Reshaping a nanobody against a DUF924 domain-containing protein

The surface this nanobody covers on its target, a DUF924 domain-containing protein, is made mostly of helices, with a few adjoining loops. It displays leucines, isoleucines and aromatic rings, interspersed with polar and charged side chains.

The target sequence: MPLAEILLLDQFTRNIFRGQPRAFAGDARALALAQGLVASGADRALTTIERWFAYLPFEHAESLALQDESVRLFGALAAEDGRLADALDYAERHRDVIRRFGRFPHRNAVLGRTSTAAEQEYLAQPGAGF

The starting nanobody: QVQLQESGGGLVQAGGSLRLSCAASGRTDDIIFMGWFRQAPGKEREFVAAIFAFTGGRKYVDSVKGRFTISRDNSKNTVYLEMNSLKPEDTAVYYCGALVFELLGDHHSEAYDYWGQGTQVTVSS

Predicted starting complex, target first:
Amino acid sequence: MPLAEILLLDQFTRNIFRGQPRAFAGDARALALAQGLVASGADRALTTIERWFAYLPFEHAESLALQDESVRLFGALAAEDGRLADALDYAERHRDVIRRFGRFPHRNAVLGRTSTAAEQEYLAQPGAGF
Amino acid sequence: QVQLQESGGGLVQAGGSLRLSCAASGRTDDIIFMGWFRQAPGKEREFVAAIFAFTGGRKYVDSVKGRFTISRDNSKNTVYLEMNSLKPEDTAVYYCGALVFELLGDHHSEAYDYWGQGTQVTVSS
Repeated sequence: MPLAEILLLDQFTRNIFRGQPRAFAGDARALALAQGLVASGADRALTTIERWFAYLPFEHAESLALQDESVRLFGALAAEDGRLADALDYAERHRDVIRRFGRFPHRNAVLGRTSTAAEQEYLAQPGAGF
Repeated sequence: QVQLQESGGGLVQAGGSLRLSCAASGRTDDIIFMGWFRQAPGKEREFVAAIFAFTGGRKYVDSVKGRFTISRDNSKNTVYLEMNSLKPEDTAVYYCGALVFELLGDHHSEAYDYWGQGTQVTVSS
């Protein structure tokens, strides 16, 4: 049940280990499962709400190519279900950050990554980190 | 909002059985996923078992497969964990967890996790 494992790896792990690098340890596996669902078309058997969760690993990826896929997937989702219109906006905001920095600066402290001057300016703004 | 209340913990000898219950109240139609997690002294909280609201699919951690069964009472929004062949290493506080998807109006949506206060399971050797 790929959706079940995606939820555990992408949602519960983040919540249980918040503030620790381990919060992100399941991201690669969750992404592989999500890619499999999309590639096989099995995601199309899910409800729009289930697809919202299934696509989050793309939105969480520190890769511009995967962010492009995220925007495509959430765009289709928002078009199918107007209740989820904000999903496209959040996907585009995530992609803008990756396009600008190649990574999510709000994760730097937790992951022990030194922020650049540009990232520090970004982090100082209201709403940084979404 | 969703509130979760666990019950059914206790002291049992190795090889014994217990049944845990988790009753959900509030906006229970928004629950996507309910499950059990456990935390032994000095250890981090870990996944045990879960059930999906839409598909009824179940997932178990490998160490409990064949011994634990998760089920749901559809009419009461209650999830059960039937624990058989209990071992001392199953000793932990067991938490019920739920993932909820909330539509916050005006095209705003968010996912939330909710947790019970936990119930102690102690398995004596």

All structures and binding changes here are computer predictions, not laboratory measurements. Numbering runs sequentially along each chain and follows no antibody scheme. Swapped residues always belong to the binder, and the residues they touch to the target. Each trial is built on and compared with the reference, the best design so far, and only an improvement is carried forward.

We begin in the binder's CDR3 loop, where Leu99 rests against the target's Gln11, Phe12 and Phe53. Is binding lost with L99Q? Yes, predicted binding declines. The variant cannot be placed reliably on the target, but a polar amide is probably a poor substitute for leucine between aromatic rings.

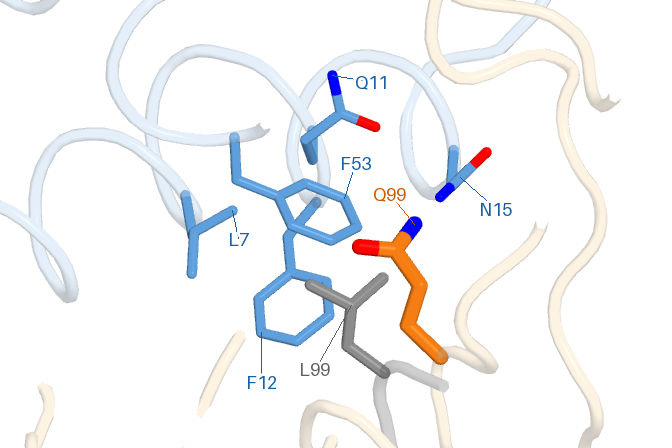
L99Q near the target's Gln11, Phe12 and Phe53, with the old side chain gray, the new one orange and target residues blue. Each close-up shows one of several predicted models, with close polar atoms joined by dashes; the discussion ignores those that don't recur across predictions.

Further along CDR3, Ser109 hydrogen-bonds to the target's Asp86 through both backbone and side chain. Is binding enhanced by S109I? No, it is predicted to be essentially unaltered, so serine stays. Ile109 gives up those bonds to lie against Trp52 and Leu84, while the binder's Phe101 loses Leu84. The gains and losses seem to cancel.

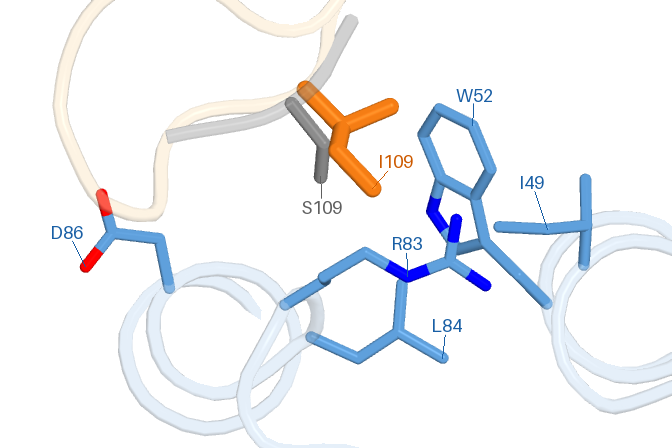
S109I beside the target's Trp52, Leu84 and Asp86.

Take the same serine, still bonded to Asp86. In which direction does S109Y shift affinity? Downward; predicted affinity drops. No trustworthy structure emerges, so we can only suspect that the bulky ring fits too awkwardly to repay the loss of serine's bonding.

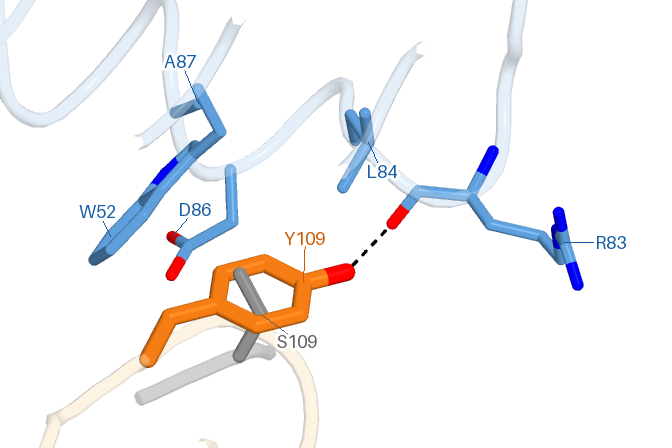
S109Y with the target's Trp52, Arg83, Leu84 and Asp86.

In CDR2, Phe54 leans on the target's Glu50. Is F54R deleterious to binding? No, it is predicted to be highly advantageous, and it becomes the reference. Arg54 lies against Thr47 and Glu50 and forms a salt bridge with the latter. The binder's Phe33 also picks up Ala4, and its Phe52 picks up Leu3. A positive charge likely suits this acidic spot much better than a neutral ring.

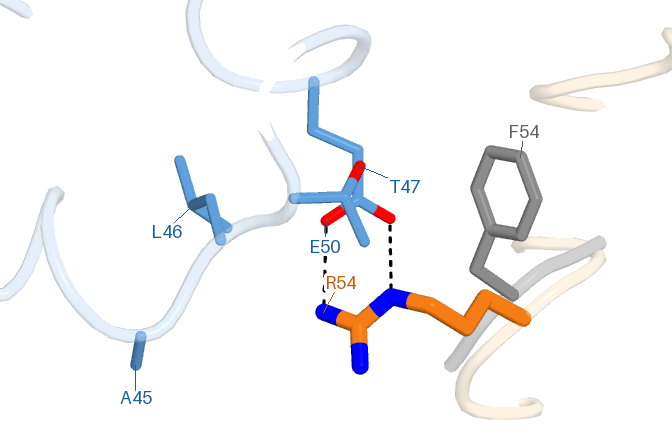
F54R next to the target's Thr47 and Glu50.

The binder's Phe52, in CDR2, touches Met1, Leu3, Ala4 and Leu7, while Asp113, in CDR3, hydrogen-bonds to Asn15. Does F52W+D113Y strengthen binding? No, computed binding stays about the same, and neither swap is kept. The new tryptophan contacts Leu3 and Leu7 and hydrogen-bonds to Glu50. Tyr113 covers Gln11, Phe12 and Asn15 and bonds to Gln11, while the binder's Trp115 gains a bond to Asn15. The swaps may each be neutral, or may offset one another.

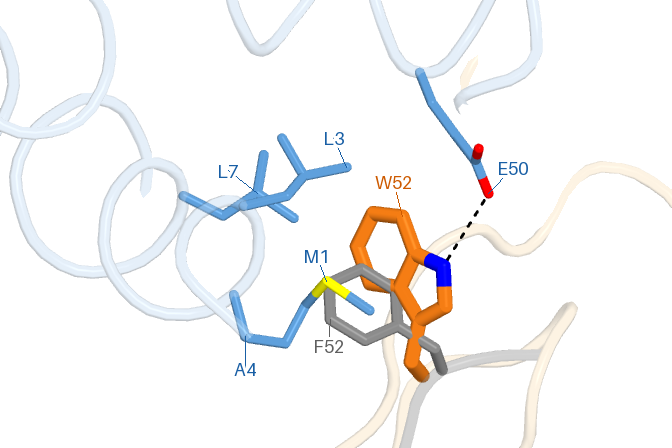
F52W among the target's Met1, Leu3, Ala4, Leu7 and Glu50.

Gly57, also in CDR2, only grazes the target's Met1. Is binding lost with G57V? Yes, modelled binding declines. Val57 makes fuller contact with Met1, but the binder's Ser109 loses a hydrogen bond to Asp86. Perhaps the loop needs glycine's flexibility more than it needs the added contact.

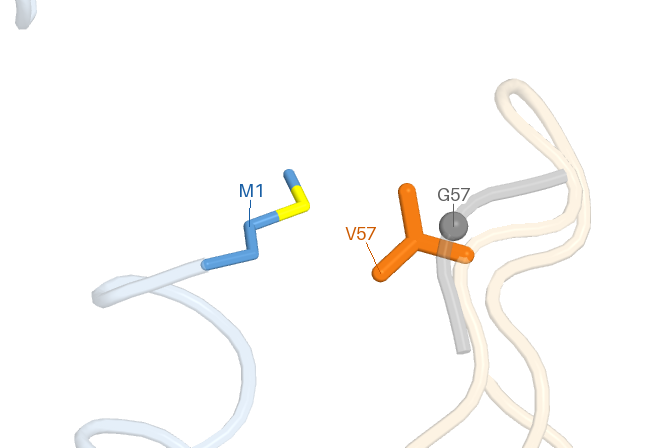
G57V beside the target's Met1.

In CDR1, Ile32 sits against the target's Phe53. Is binding enhanced by I32W? No, it is predicted to be greatly diminished. There is no dependable arrangement of the complex to inspect, though tryptophan may simply be too large for the space isoleucine fills.

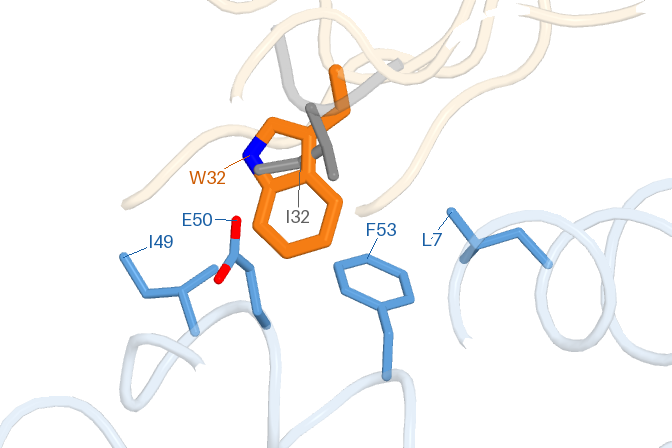
I32W with the target's Leu7, Ile49, Glu50 and Phe53.

Return to Arg54, which touches Thr47 and pairs with Glu50. Which way does R54Y move affinity? Downward; predicted affinity drops sharply. The binder's position becomes uncertain, but tyrosine cannot form a salt bridge, which supports the idea that charge matters here.

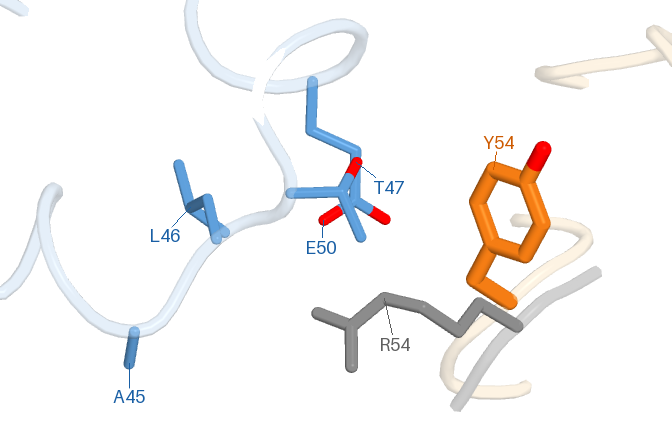
R54Y near the target's Thr47 and Glu50.

Phe33, in CDR1, contacts Ala4, Leu7, Leu8 and Phe12, and Ser109 still bonds to Asp86. Is F33M+S109I deleterious? No, the pair brings a large predicted advantage, and both swaps enter the reference. Met33 keeps the ring's partners, while Ile109 trades Asp86 for Ile49, Trp52 and Leu84. Nearby, the binder's Ile32 gains Leu7 and its Leu103 gains Ile49, as its Phe101 leaves Trp52 and Leu84. Flexible methionine may let the interface settle. S109I alone is neutral on an earlier reference, but F33M is not tested alone, so we cannot divide the credit.

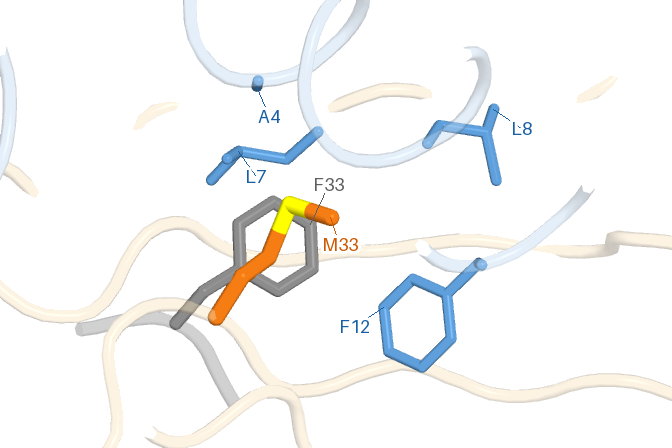
F33M among the target's Ala4, Leu7, Leu8 and Phe12.

Leu99 now nestles among the target's Leu7, Gln11, Phe12 and Phe53. Does L99Y strengthen binding? No, predicted binding gets far weaker, and the model offers no reliable placement. Taken with the glutamine result, this suggests a site that wants a nonpolar side chain of moderate size.

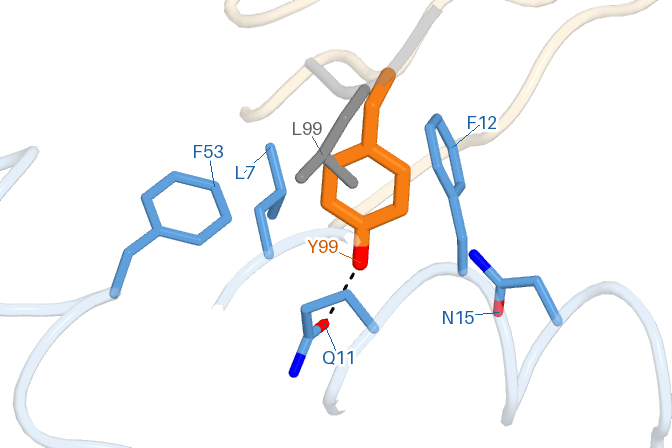
L99Y with the target's Leu7, Gln11, Phe12 and Phe53.

His107, in CDR3, lies along Ala85 and Asp86, bonding backbone to backbone with both and through its side chain with Asp86. Is binding lost with H107G? Yes, computed binding declines steeply. Gly107 hardly reaches that stretch, the binder's His108 loses its backbone bond to Arg83, and its Leu99 and Leu103 lose Phe53 and Ile49 respectively. Removing the side chain probably loosens much of the loop.

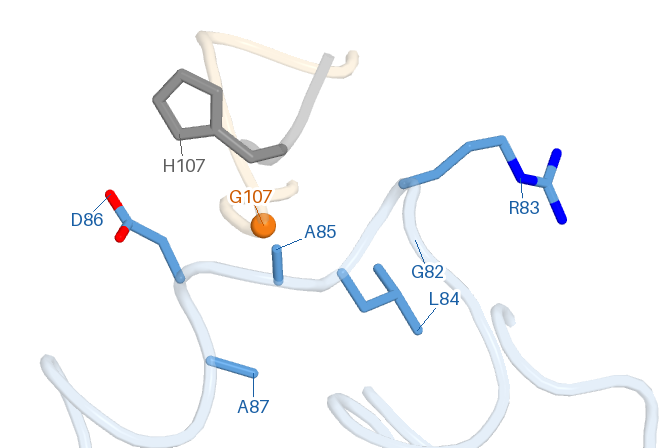
H107G along the target's Arg83, Leu84, Ala85 and Asp86.

Ala98, near the base of CDR3, just brushes the target's Phe12. Is binding enhanced by A98E? No, it is predicted to be much diminished. Glu98 still makes only glancing contact, while the binder's Leu103 loses Ile49 and its His107 loses the backbone bond to Ala85. A larger, charged residue without a partner may disturb the loop from its base.

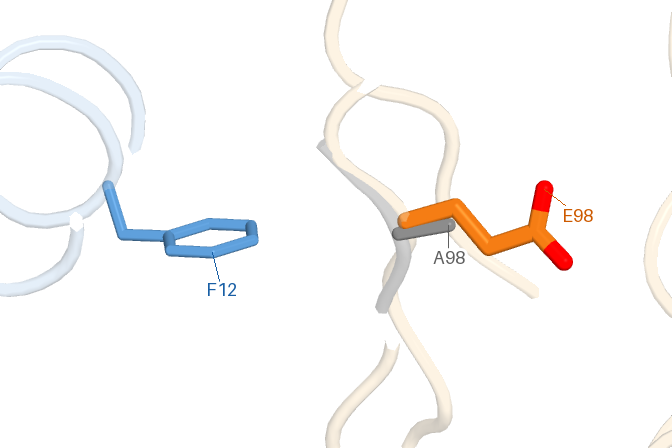
A98E beside the target's Phe12.

His107 holds Ala85 and Asp86, and Ile109 fits against Ile49, Trp52 and Leu84. In which direction does H107L+I109Y shift affinity? Downward; expected affinity falls a long way. Leu107 touches only Arg83, while Tyr109 keeps isoleucine's partners and adds a hydrogen bond to Arg83. Some packing elsewhere is lost too. The missing histidine bonds are a plausible cause, but tyrosine at 109 has also fared poorly alone, so either swap could contribute.

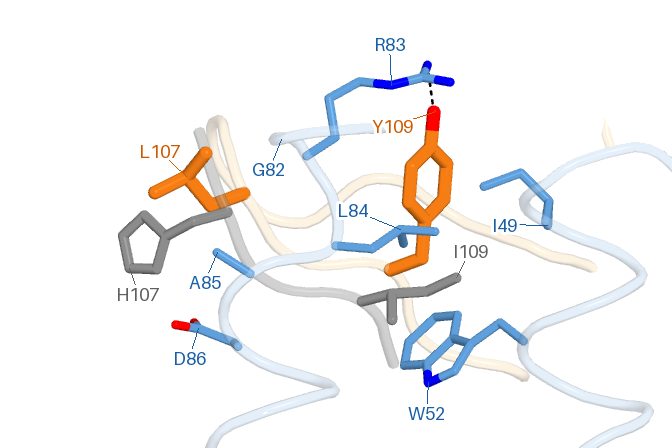
H107L+I109Y with the target's Ile49, Trp52, Arg83, Leu84 and Asp86.

Ile109 shares the target's Trp52 with its CDR3 neighbor Ala111, which also touches Phe53. Is I109L+A111F deleterious? Yes, severely so in the prediction. Neither new side chain can be located with confidence. A ring in alanine's place might crowd the target's aromatics, though leucine's different branching could matter as well.

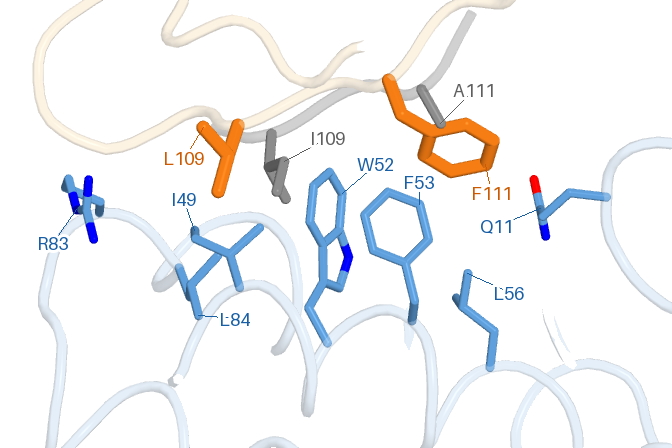
I109L+A111F near the target's Ile49, Trp52, Phe53 and Leu84.

Back in CDR2, the binder's Phe52 now meets Leu3, Leu7 and Glu50. Does F52L strengthen binding? Yes, it strengthens predicted binding and joins the reference. Leu52 rests on Leu3 and Ala4, and the binder's Arg54 gains a hydrogen bond to the backbone of Ala45, although its Met33 loses Leu8. The smaller side chain may give the arginine room to seat itself better.

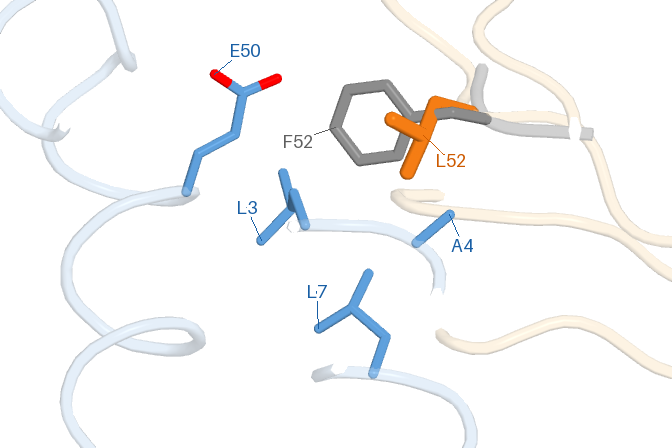
F52L among the target's Leu3, Ala4, Leu7 and Glu50.

Gly97, at the start of CDR3, scarcely contacts the target's Phe12. Is binding lost with G97S? No, modelled binding is preserved, and without a gain glycine stays. Ser97 reaches Phe12 and the binder's Met33 regains Leu8, but its Phe37 loses Leu8 and its Leu103 loses Ile49. There appears to be room for a small side chain, with little reward for adding one.

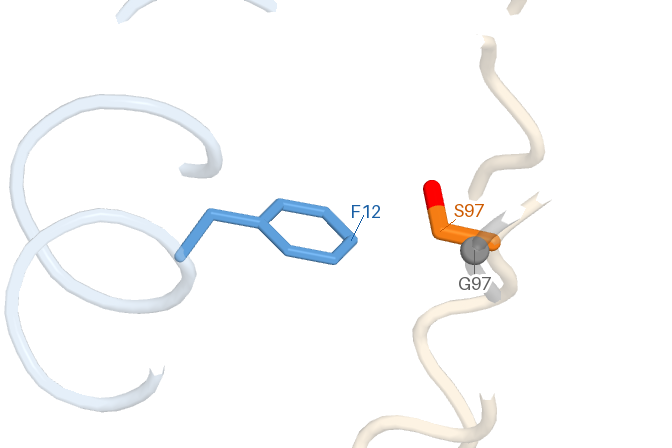
G97S next to the target's Phe12.

Asp113 still touches and hydrogen-bonds to the target's Asn15. Is binding enhanced by D113I? Yes, predicted binding is enhanced, and this becomes the reference. Ile113 spreads over Gln11, Phe12 and Asn15, the binder's Trp115 bonds to Asn15, and its Met33 recovers Leu8. In exchange, the binder's Ile32 loses Leu7 and Glu50, and its Glu44 loses a salt bridge to Arg22. Replacing a charge with hydrocarbon beside Phe12 probably helps. Tyrosine reaches the same patch in the neutral pairing with F52W, where its own effect cannot be separated.

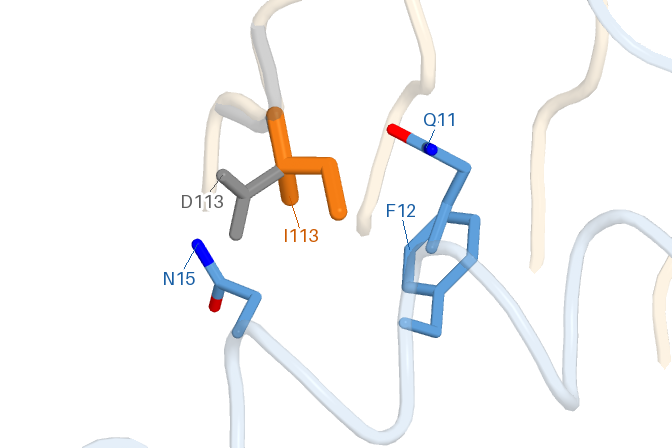
D113I with the target's Gln11, Phe12 and Asn15.

Met33 lies against Ala4, Leu7, Leu8 and Phe12, while Arg54 engages Ala45, Thr47 and Glu50. Which way does M33F+R54D move affinity? Downward; computed affinity drops heavily. Phe33 keeps the same partners, but Asp54 loses the salt bridge and backbone bond and sets a negative charge close to Glu50. The binder's His107 also loses its side-chain bond to Asp86. Repulsion is a likely contributor, although removing methionine may cost something too.

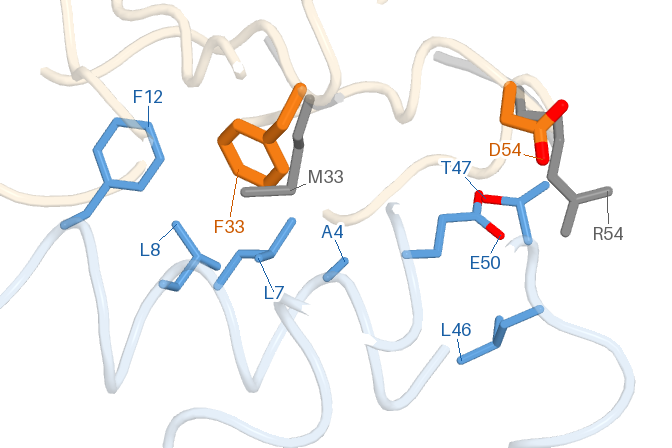
M33F+R54D with the target's Ala4, Leu7, Leu8, Phe12, Thr47 and Glu50.

The best design overall therefore carries F33M+F52L+F54R+S109I+D113I. It is predicted to bind far better than the starting nanobody, and its interface is modelled with confidence.

Its sequence: QVQLQESGGGLVQAGGSLRLSCAASGRTDDIIMMGWFRQAPGKEREFVAAILARTGGRKYVDSVKGRFTISRDNSKNTVYLEMNSLKPEDTAVYYCGALVFELLGDHHIEAYIYWGQGTQVTVSS

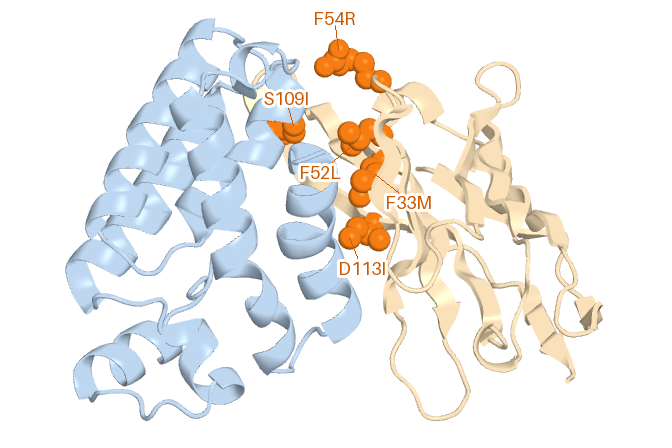
The whole final complex, with the target pale blue, the binder pale orange and the side chains that differ from the start as orange spheres.

What, then, does this target want from a binder? The predictions favor nonpolar side chains of moderate size over its hydrophobic helices. On the binder, that means Ile32 against Phe53, Leu52 against Leu3 and Ala4, and Leu99 and Ile113 around Gln11 and Phe12. Met33 and Ile109 are favored as a pair, the first over Leu7 and Leu8 and the second beside Ile49, Trp52 and Leu84. The binder's framework aromatics Phe37, Phe47 and Trp115 complete this cover, though no trial tests them.

The predictions also favor specific polar anchors: a positive Arg54 facing the target's Glu50, and His107 holding CDR3 against the target's Ala85 and Asp86. They argue for keeping binder positions 57, 98 and, less certainly, 111 small. They argue against large rings at 32, 99 and 109, a polar amide at 99, removing the histidine at 107, and offering Glu50 an aromatic ring or, most likely, another negative charge from position 54.